Substitutions in a nanobody directed at a Catenulispora Roadblock/LC7 family protein

The binder, a nanobody (VHH), covers an exposed strand and an adjoining loop of a Roadblock/LC7 family protein from Catenulispora. Nothing here has been measured: all structures and outcomes are computed predictions.

Target sequence, possibly one domain of the protein: MSLSAAFESPGVIGAALVDAVTGLAYRASGDFSAVGEAHETAELTTLIAEGLHEAGAAGELESVVVTTSGLHEIVHAVPGRAPLNSVVLVLALERERANLALAVRETASLAESILT

Starting binder: EVQLAESGGGLVEPGGSLRLSCAASGRTSNLGPMGWGRQAPGKQRELVATISRDGSTKYVDSVKGRFTISRDNAKNTVYLQMNSLKPEDTAVYYCNAEWYGDDKDLYLSWGQGTQVTVSS

Numbering is sequential along each chain, without an antibody numbering scheme. In the starting model, binder CDR3 residues Asp105 to Leu108 run along target residues Tyr26 to Ser29, with backbone hydrogen bonds pairing binder Leu106 with target Ala28 and binder Leu108 with target Tyr26. Binder framework residues Gln44 and Trp110 rest on target loop residues Val21 and Leu24, respectively. All substitutions are in the binder, and each variant is compared with the parent sequence, meaning the best design up to that point.

(1) p.Tyr107Arg replaces a CDR3 tyrosine that lies against target Arg27 and hydrogen-bonds to it. If the binder takes on this substitution, its engagement with the target will likely be impaired. The variant has no reliable modeled pose and is set aside. A plausible cause is repulsion, since a positive charge now faces the target's arginine in place of an aromatic ring.

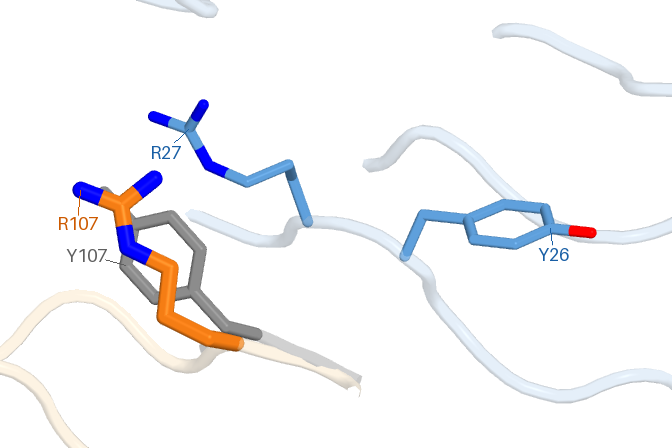
Close-up of p.Tyr107Arg, overlaid on the parent's pose, near target Tyr26 and Arg27, with the old side chain gray, the new one orange and target residues blue. Here and below, any dashes link polar atoms that lie close in one sampled model; the text follows the consensus of the predictions, so the two can differ.

(2) p.Tyr107His exchanges the same tyrosine, in contact with target Arg27, for a smaller ring. With it in place, the target is predicted to be engaged better than by the parent sequence. Histidine keeps both the packing and the hydrogen bond, and binder Asp105 now also packs against Arg27. The compact ring may leave its neighbor more room around the arginine. His107 is carried forward.

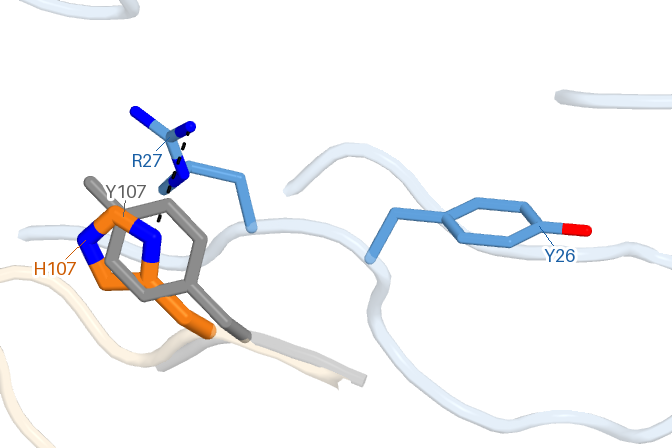
Close-up of p.Tyr107His with target Tyr26 and Arg27.

(3) p.Glu98Gln removes the charge from a CDR3 residue that only grazes target Leu24. In summary, the prediction is an improvement. Gln98 lightly touches both Leu24 and Ala25 of the target. The contacts change little, but a neutral amide is probably easier to accommodate than a carboxylate beside these nonpolar residues. Gln98 joins the parent sequence.

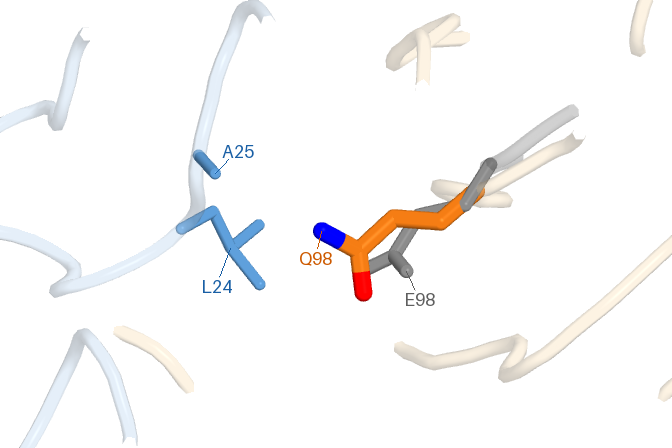
Close-up of p.Glu98Gln with target Leu24 and Ala25.

(4) p.Asn96Lys alters a residue at the base of CDR3 that makes marginal contact with target Leu24. With this substitution, the predicted hold on the target loosens sharply. No dependable pose emerges, and Asn96 stays. Lysine's length and charge may both be hard to fit beside the target's leucine.

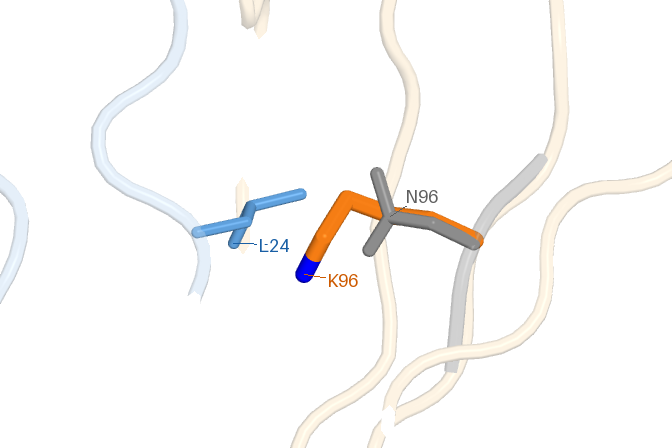
Close-up of p.Asn96Lys, overlaid on the parent's pose, near target Leu24.

(5) p.His107Ile replaces the ring that packs against and hydrogen-bonds to target Arg27. The expected effect on affinity is detrimental. Isoleucine still touches Arg27 but cannot form the hydrogen bond, and binder Leu106 loses its packing on target Ala28. A branched aliphatic group seems a poorer partner than a flat, polar ring for the arginine. His107 is retained.

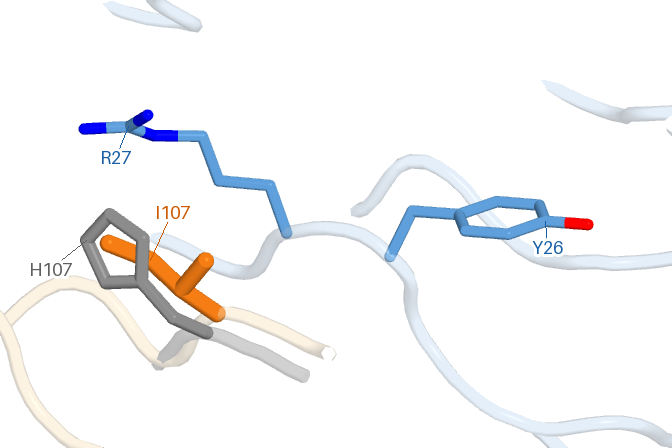
Close-up of p.His107Ile with target Tyr26 and Arg27.

(6) p.Asp105Tyr changes a CDR3 aspartate that forms a salt bridge with target Arg27, hydrogen-bonds to Ser29 and packs along Arg27 to Ser29. The predicted outcome for engagement is a large loss. The binder adopts a different pose, with Tyr105 against target Gly30 and Asp31. The small acidic side chain probably helps fix CDR3 in position along the strand, which a bulky neutral ring cannot do. The variant is discarded.

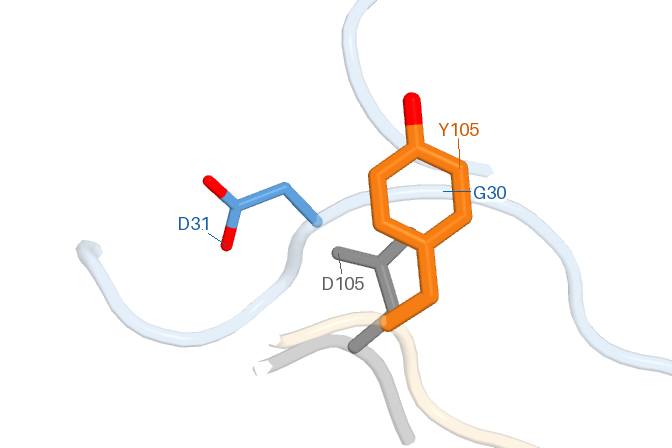
Close-up of p.Asp105Tyr, with the old binder overlaid on the new pose, near target Gly30 and Asp31.

(7) p.Asp103Trp replaces another CDR3 aspartate that is salt-bridged to target Arg27 in the parent sequence. If the binder takes on this substitution, its engagement will likely be severely impaired. The complex cannot be modeled with confidence, so Asp103 remains. The lost charge, the bulk of tryptophan or an altered loop shape could each contribute.

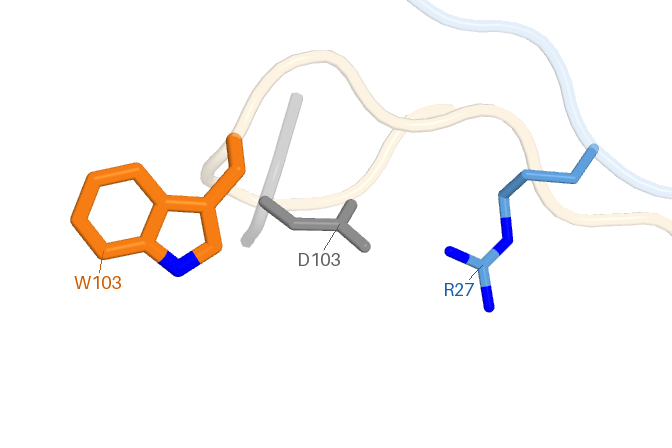
Close-up of p.Asp103Trp, overlaid on the parent's pose, near target Arg27.

(8) p.Arg53Leu + p.Gln98Glu changes a CDR2 residue with no consistent target contact and a glutamine that brushes target Leu24 and Ala25. With the pair in place, the target is predicted to be engaged less well than by the parent sequence. Leu53 likewise makes no stable contact, while Glu98 reaches only Leu24. This agrees with the preference for glutamine in variant 3, although a contribution from position 53 cannot be excluded. Neither substitution is kept.

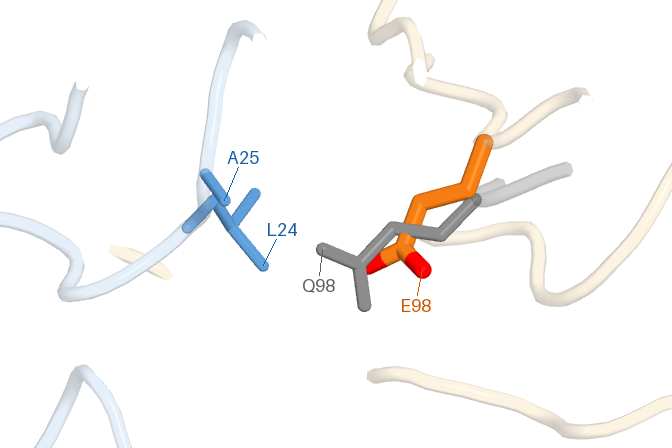
Close-up of p.Gln98Glu with target Leu24 and Ala25.

(9) p.Asn96Gly + p.Leu106Val shortens two CDR3 side chains. Asn96 grazes target Leu24, while Leu106 pairs its backbone with target Ala28 and packs against Ala28 and Phe32. Taken together, the prediction is a major setback. The variant has no trustworthy pose and is dropped. Valine may fall short of Phe32, and glycine may make the base of the loop too flexible, but the two effects cannot be separated.

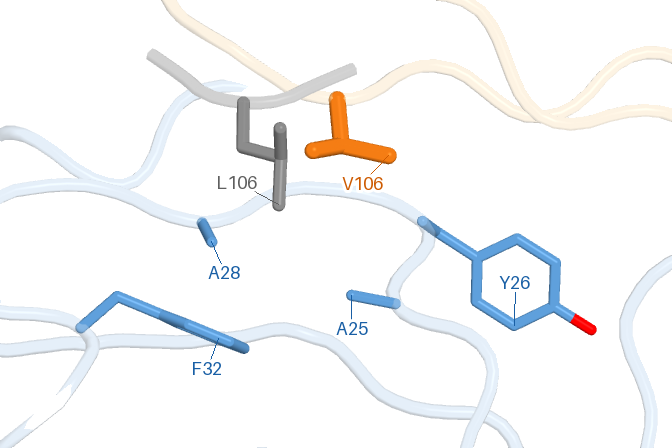
Close-up of p.Leu106Val with target Ala25, Tyr26, Ala28 and Phe32.

(10) p.Tyr100Asn + p.Leu106Phe alters two CDR3 residues that pack against target Phe32, the leucine also contacting Ala28. With these substitutions, the predicted hold on the target loosens greatly. No reliable pose is found, and the parent sequence stands. Asparagine offers less nonpolar surface to Phe32, and phenylalanine may crowd the space beside Ala28; either or both could be responsible.

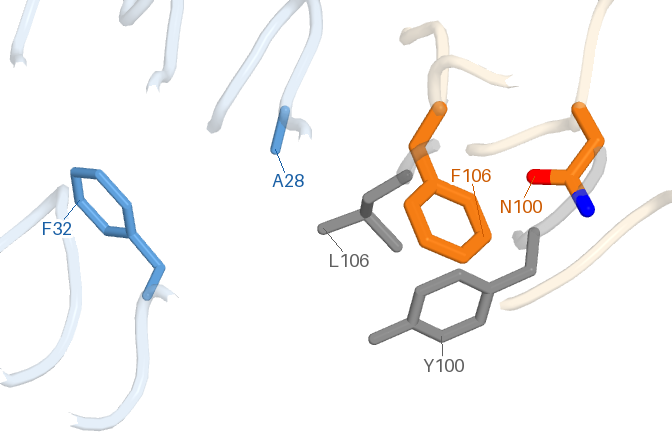
Close-up of p.Tyr100Asn + p.Leu106Phe with target Ala28 and Phe32.

(11) p.Leu106Asn puts a polar side chain of similar size in place of the leucine that contacts target Ala28 and Phe32. The expected effect on affinity is strongly detrimental. The binder has no well-defined placement, and Leu106 is retained. Asparagine could in principle make the same backbone hydrogen bond, so this single substitution suggests that the leucine's hydrophobic packing matters in its own right.

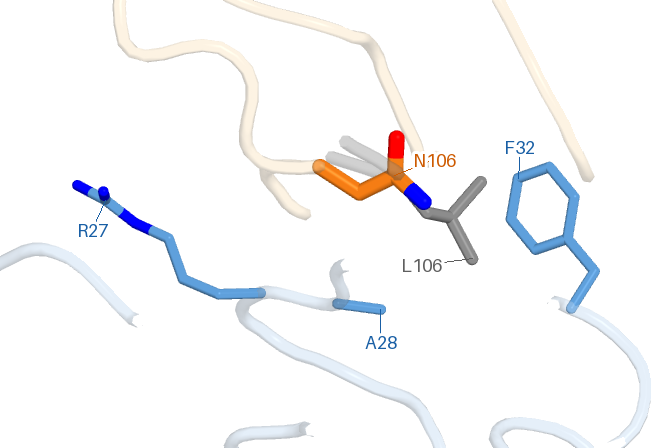
Close-up of p.Leu106Asn with target Arg27, Ala28 and Phe32.

(12) p.Gln98Pro + p.Tyr100Asn + p.Asp105Ser affects the light contact of Gln98 with target Leu24 and Ala25, the packing of Tyr100 on Phe32, and the bonds of Asp105 to Arg27 and Ser29. The predicted outcome for engagement is a substantial loss. No credible pose is obtained, and none of the substitutions is kept. Proline restricts the backbone, asparagine reduces nonpolar surface and serine cannot form a salt bridge, so there are several possible causes.

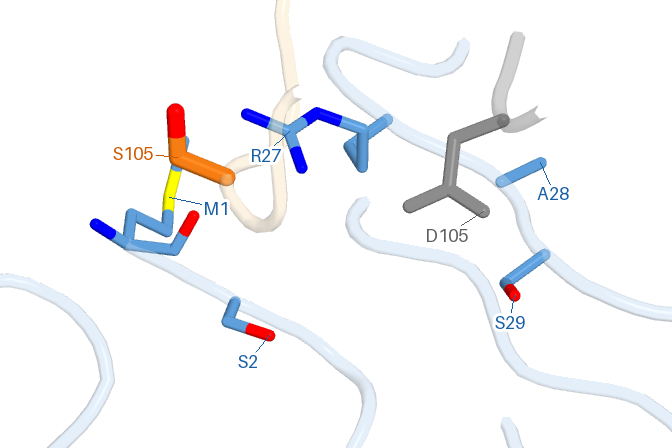
Close-up of p.Asp105Ser, overlaid on the parent's pose, near target Arg27, Ala28 and Ser29.

(13) p.Lys58His + p.Tyr100Ile replaces a CDR2 lysine hydrogen-bonded to target His39 and the tyrosine resting on target Phe32. If the binder takes on both, its engagement will likely be enhanced. His58 packs against His39 without the hydrogen bond, and Ile100 maintains contact with Phe32. Isoleucine may suit that phenyl ring because it preserves a nonpolar surface, but the gain cannot be assigned to either substitution alone. Both are carried forward.

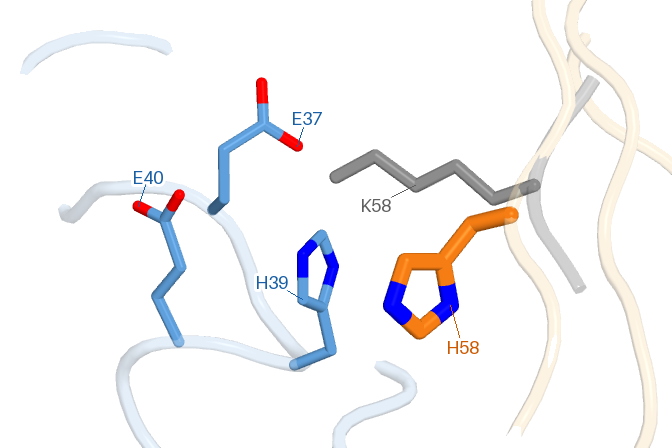
Close-up of p.Lys58His with target Glu37, His39 and Glu40.

(14) p.Pro33Ala + p.Asn96Val + p.His107Tyr changes a CDR1 proline with no regular target contact, an asparagine now packed against target Leu24, and the histidine bonded to target Arg27. With these in place, the target is predicted to be engaged better than by the parent sequence. Ala33 and Val96 each graze Leu24, and Tyr107 keeps the packing and hydrogen bond with Arg27. Binder Leu47, Thr50 and His58 gain contacts with target Asp19, Leu24 and Thr22, respectively. Binder Gln44 leaves target Val21, Asp105 no longer packs on Arg27, and the Asp103 salt bridge disappears, so that bridge appears dispensable. A more nonpolar setting for Leu24 may let the body of the nanobody settle against the loop, though no substitution is isolated. All three enter the parent sequence.

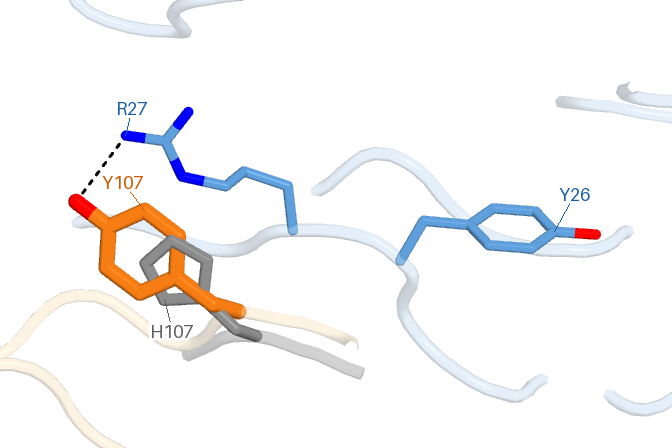
Close-up of p.His107Tyr with target Tyr26 and Arg27.

(15) p.Tyr107His again exchanges the tyrosine that packs against and hydrogen-bonds to target Arg27, now in the updated background. In summary, the prediction is a neutral change. His107 packs on Arg27 without a hydrogen bond, binder Asp103 regains its salt bridge, and binder His58 loses contact with target Thr22. The advantage of histidine in variant 2 thus seems to depend on context, and the gain in variant 14 more likely comes from positions 33 or 96, or both. Tyr107 stays.

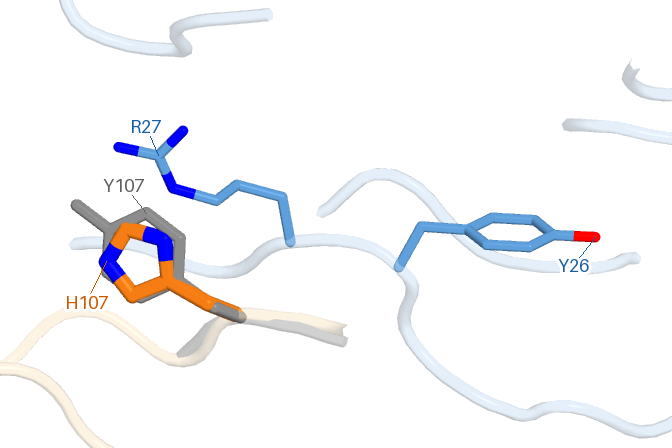
Close-up of p.Tyr107His with target Tyr26 and Arg27.

(16) p.Leu108Arg replaces the CDR3 leucine that lies on target Leu24 and Tyr26 and pairs its backbone with Tyr26. With this substitution, the predicted hold on the target loosens markedly. The model gives no secure pose, and Leu108 is kept. A long, charged side chain is probably incompatible with this hydrophobic patch and may disturb the backbone pairing as well.

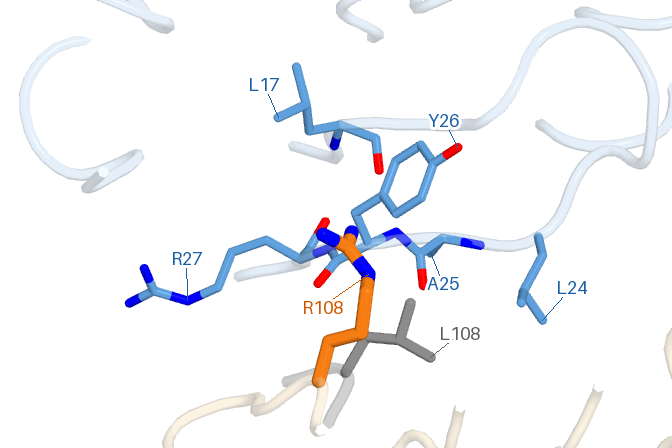
Close-up of p.Leu108Arg, overlaid on the parent's pose, near target Leu17, Leu24, Ala25, Tyr26 and Arg27.

(17) p.His58Lys restores lysine at a CDR2 position where histidine now packs against target Thr22. No appreciable effect on affinity is expected. Lys58 forms a salt bridge with target Glu43 instead, which may simply offset the lost packing. This tolerance hints that Ile100 supplied the gain in variant 13, although the background has since changed. His58 is retained.

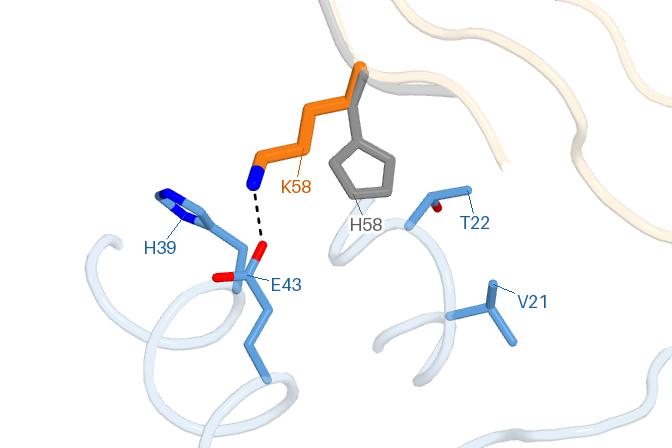
Close-up of p.His58Lys with target Val21, Thr22, His39 and Glu43.

(18) p.Gln98Phe + p.Asp105Leu + p.Tyr107Glu alters three CDR3 contacts. Gln98 now packs on target Leu24 and hydrogen-bonds to the Ala25 backbone, Asp105 bonds to Arg27 and Ser29, and Tyr107 packs against and bonds to Arg27. The predicted outcome for engagement is a large loss. No confident placement is found, and the variant is set aside. Phenylalanine and leucine cannot make the polar bonds of the side chains they replace, and a new acid at 107 apparently does not compensate, but the individual effects are unresolved.

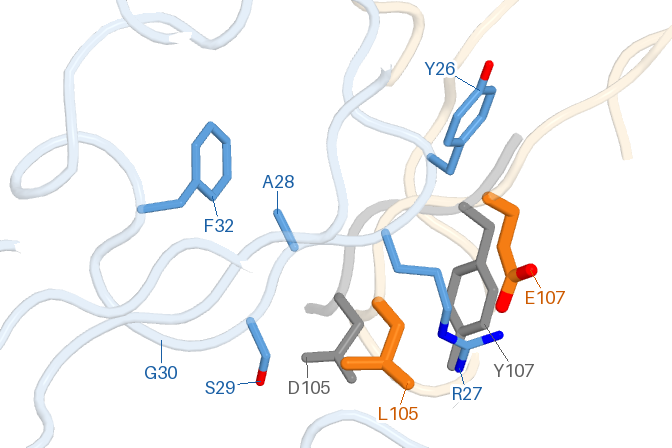
Close-up of p.Asp105Leu + p.Tyr107Glu with target Tyr26, Arg27, Ala28, Ser29, Gly30 and Phe32.

The best design overall is variant 14, which has a confidently modeled interface and is predicted to engage the target far better than the starting binder. Its net difference from the start is p.Pro33Ala + p.Lys58His + p.Asn96Val + p.Glu98Gln + p.Tyr100Ile.

Final binder: EVQLAESGGGLVEPGGSLRLSCAASGRTSNLGAMGWGRQAPGKQRELVATISRDGSTHYVDSVKGRFTISRDNAKNTVYLQMNSLKPEDTAVYYCVAQWIGDDKDLYLSWGQGTQVTVSS

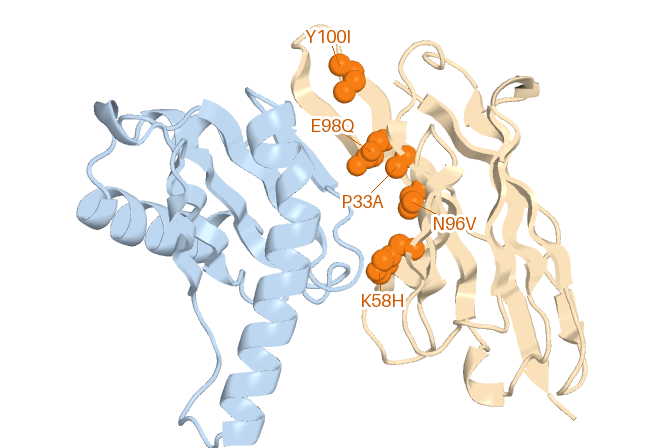
The whole final complex, with the target pale blue, the binder pale orange and side chains that differ from the start shown as orange spheres.

For this target, the predictions favor a CDR3 that pairs its backbone with the exposed strand and alternates polar and hydrophobic side chains along it. Binder position 105 suits a small acid that reaches target Arg27 and Ser29. Position 107 suits a polar aromatic ring, tyrosine or histidine, against Arg27. Leucine is favored at 106, against target Ala28 and Phe32, and at 108, against target Leu24 and Tyr26.

Around this core, the models favor neutral glutamine at binder position 98 and a large, mostly nonpolar side chain at 100, with isoleucine in the best design. Ala33 and Val96, introduced together, join binder Leu47 and Thr50 around target Leu24, while position 58 accepts histidine or lysine. The binder framework extends the interface, with Arg45 pairing its backbone with target Pro83, Gln44 on target Asn85, Val60 on target Val21 and Trp110 on target Tyr26.

The predictions argue against positive charge at binder positions 96, 107 and 108, glutamate at 98, a polar side chain at 106, isoleucine at 107, and bulky aromatic replacements for the aspartates at 103 and 105.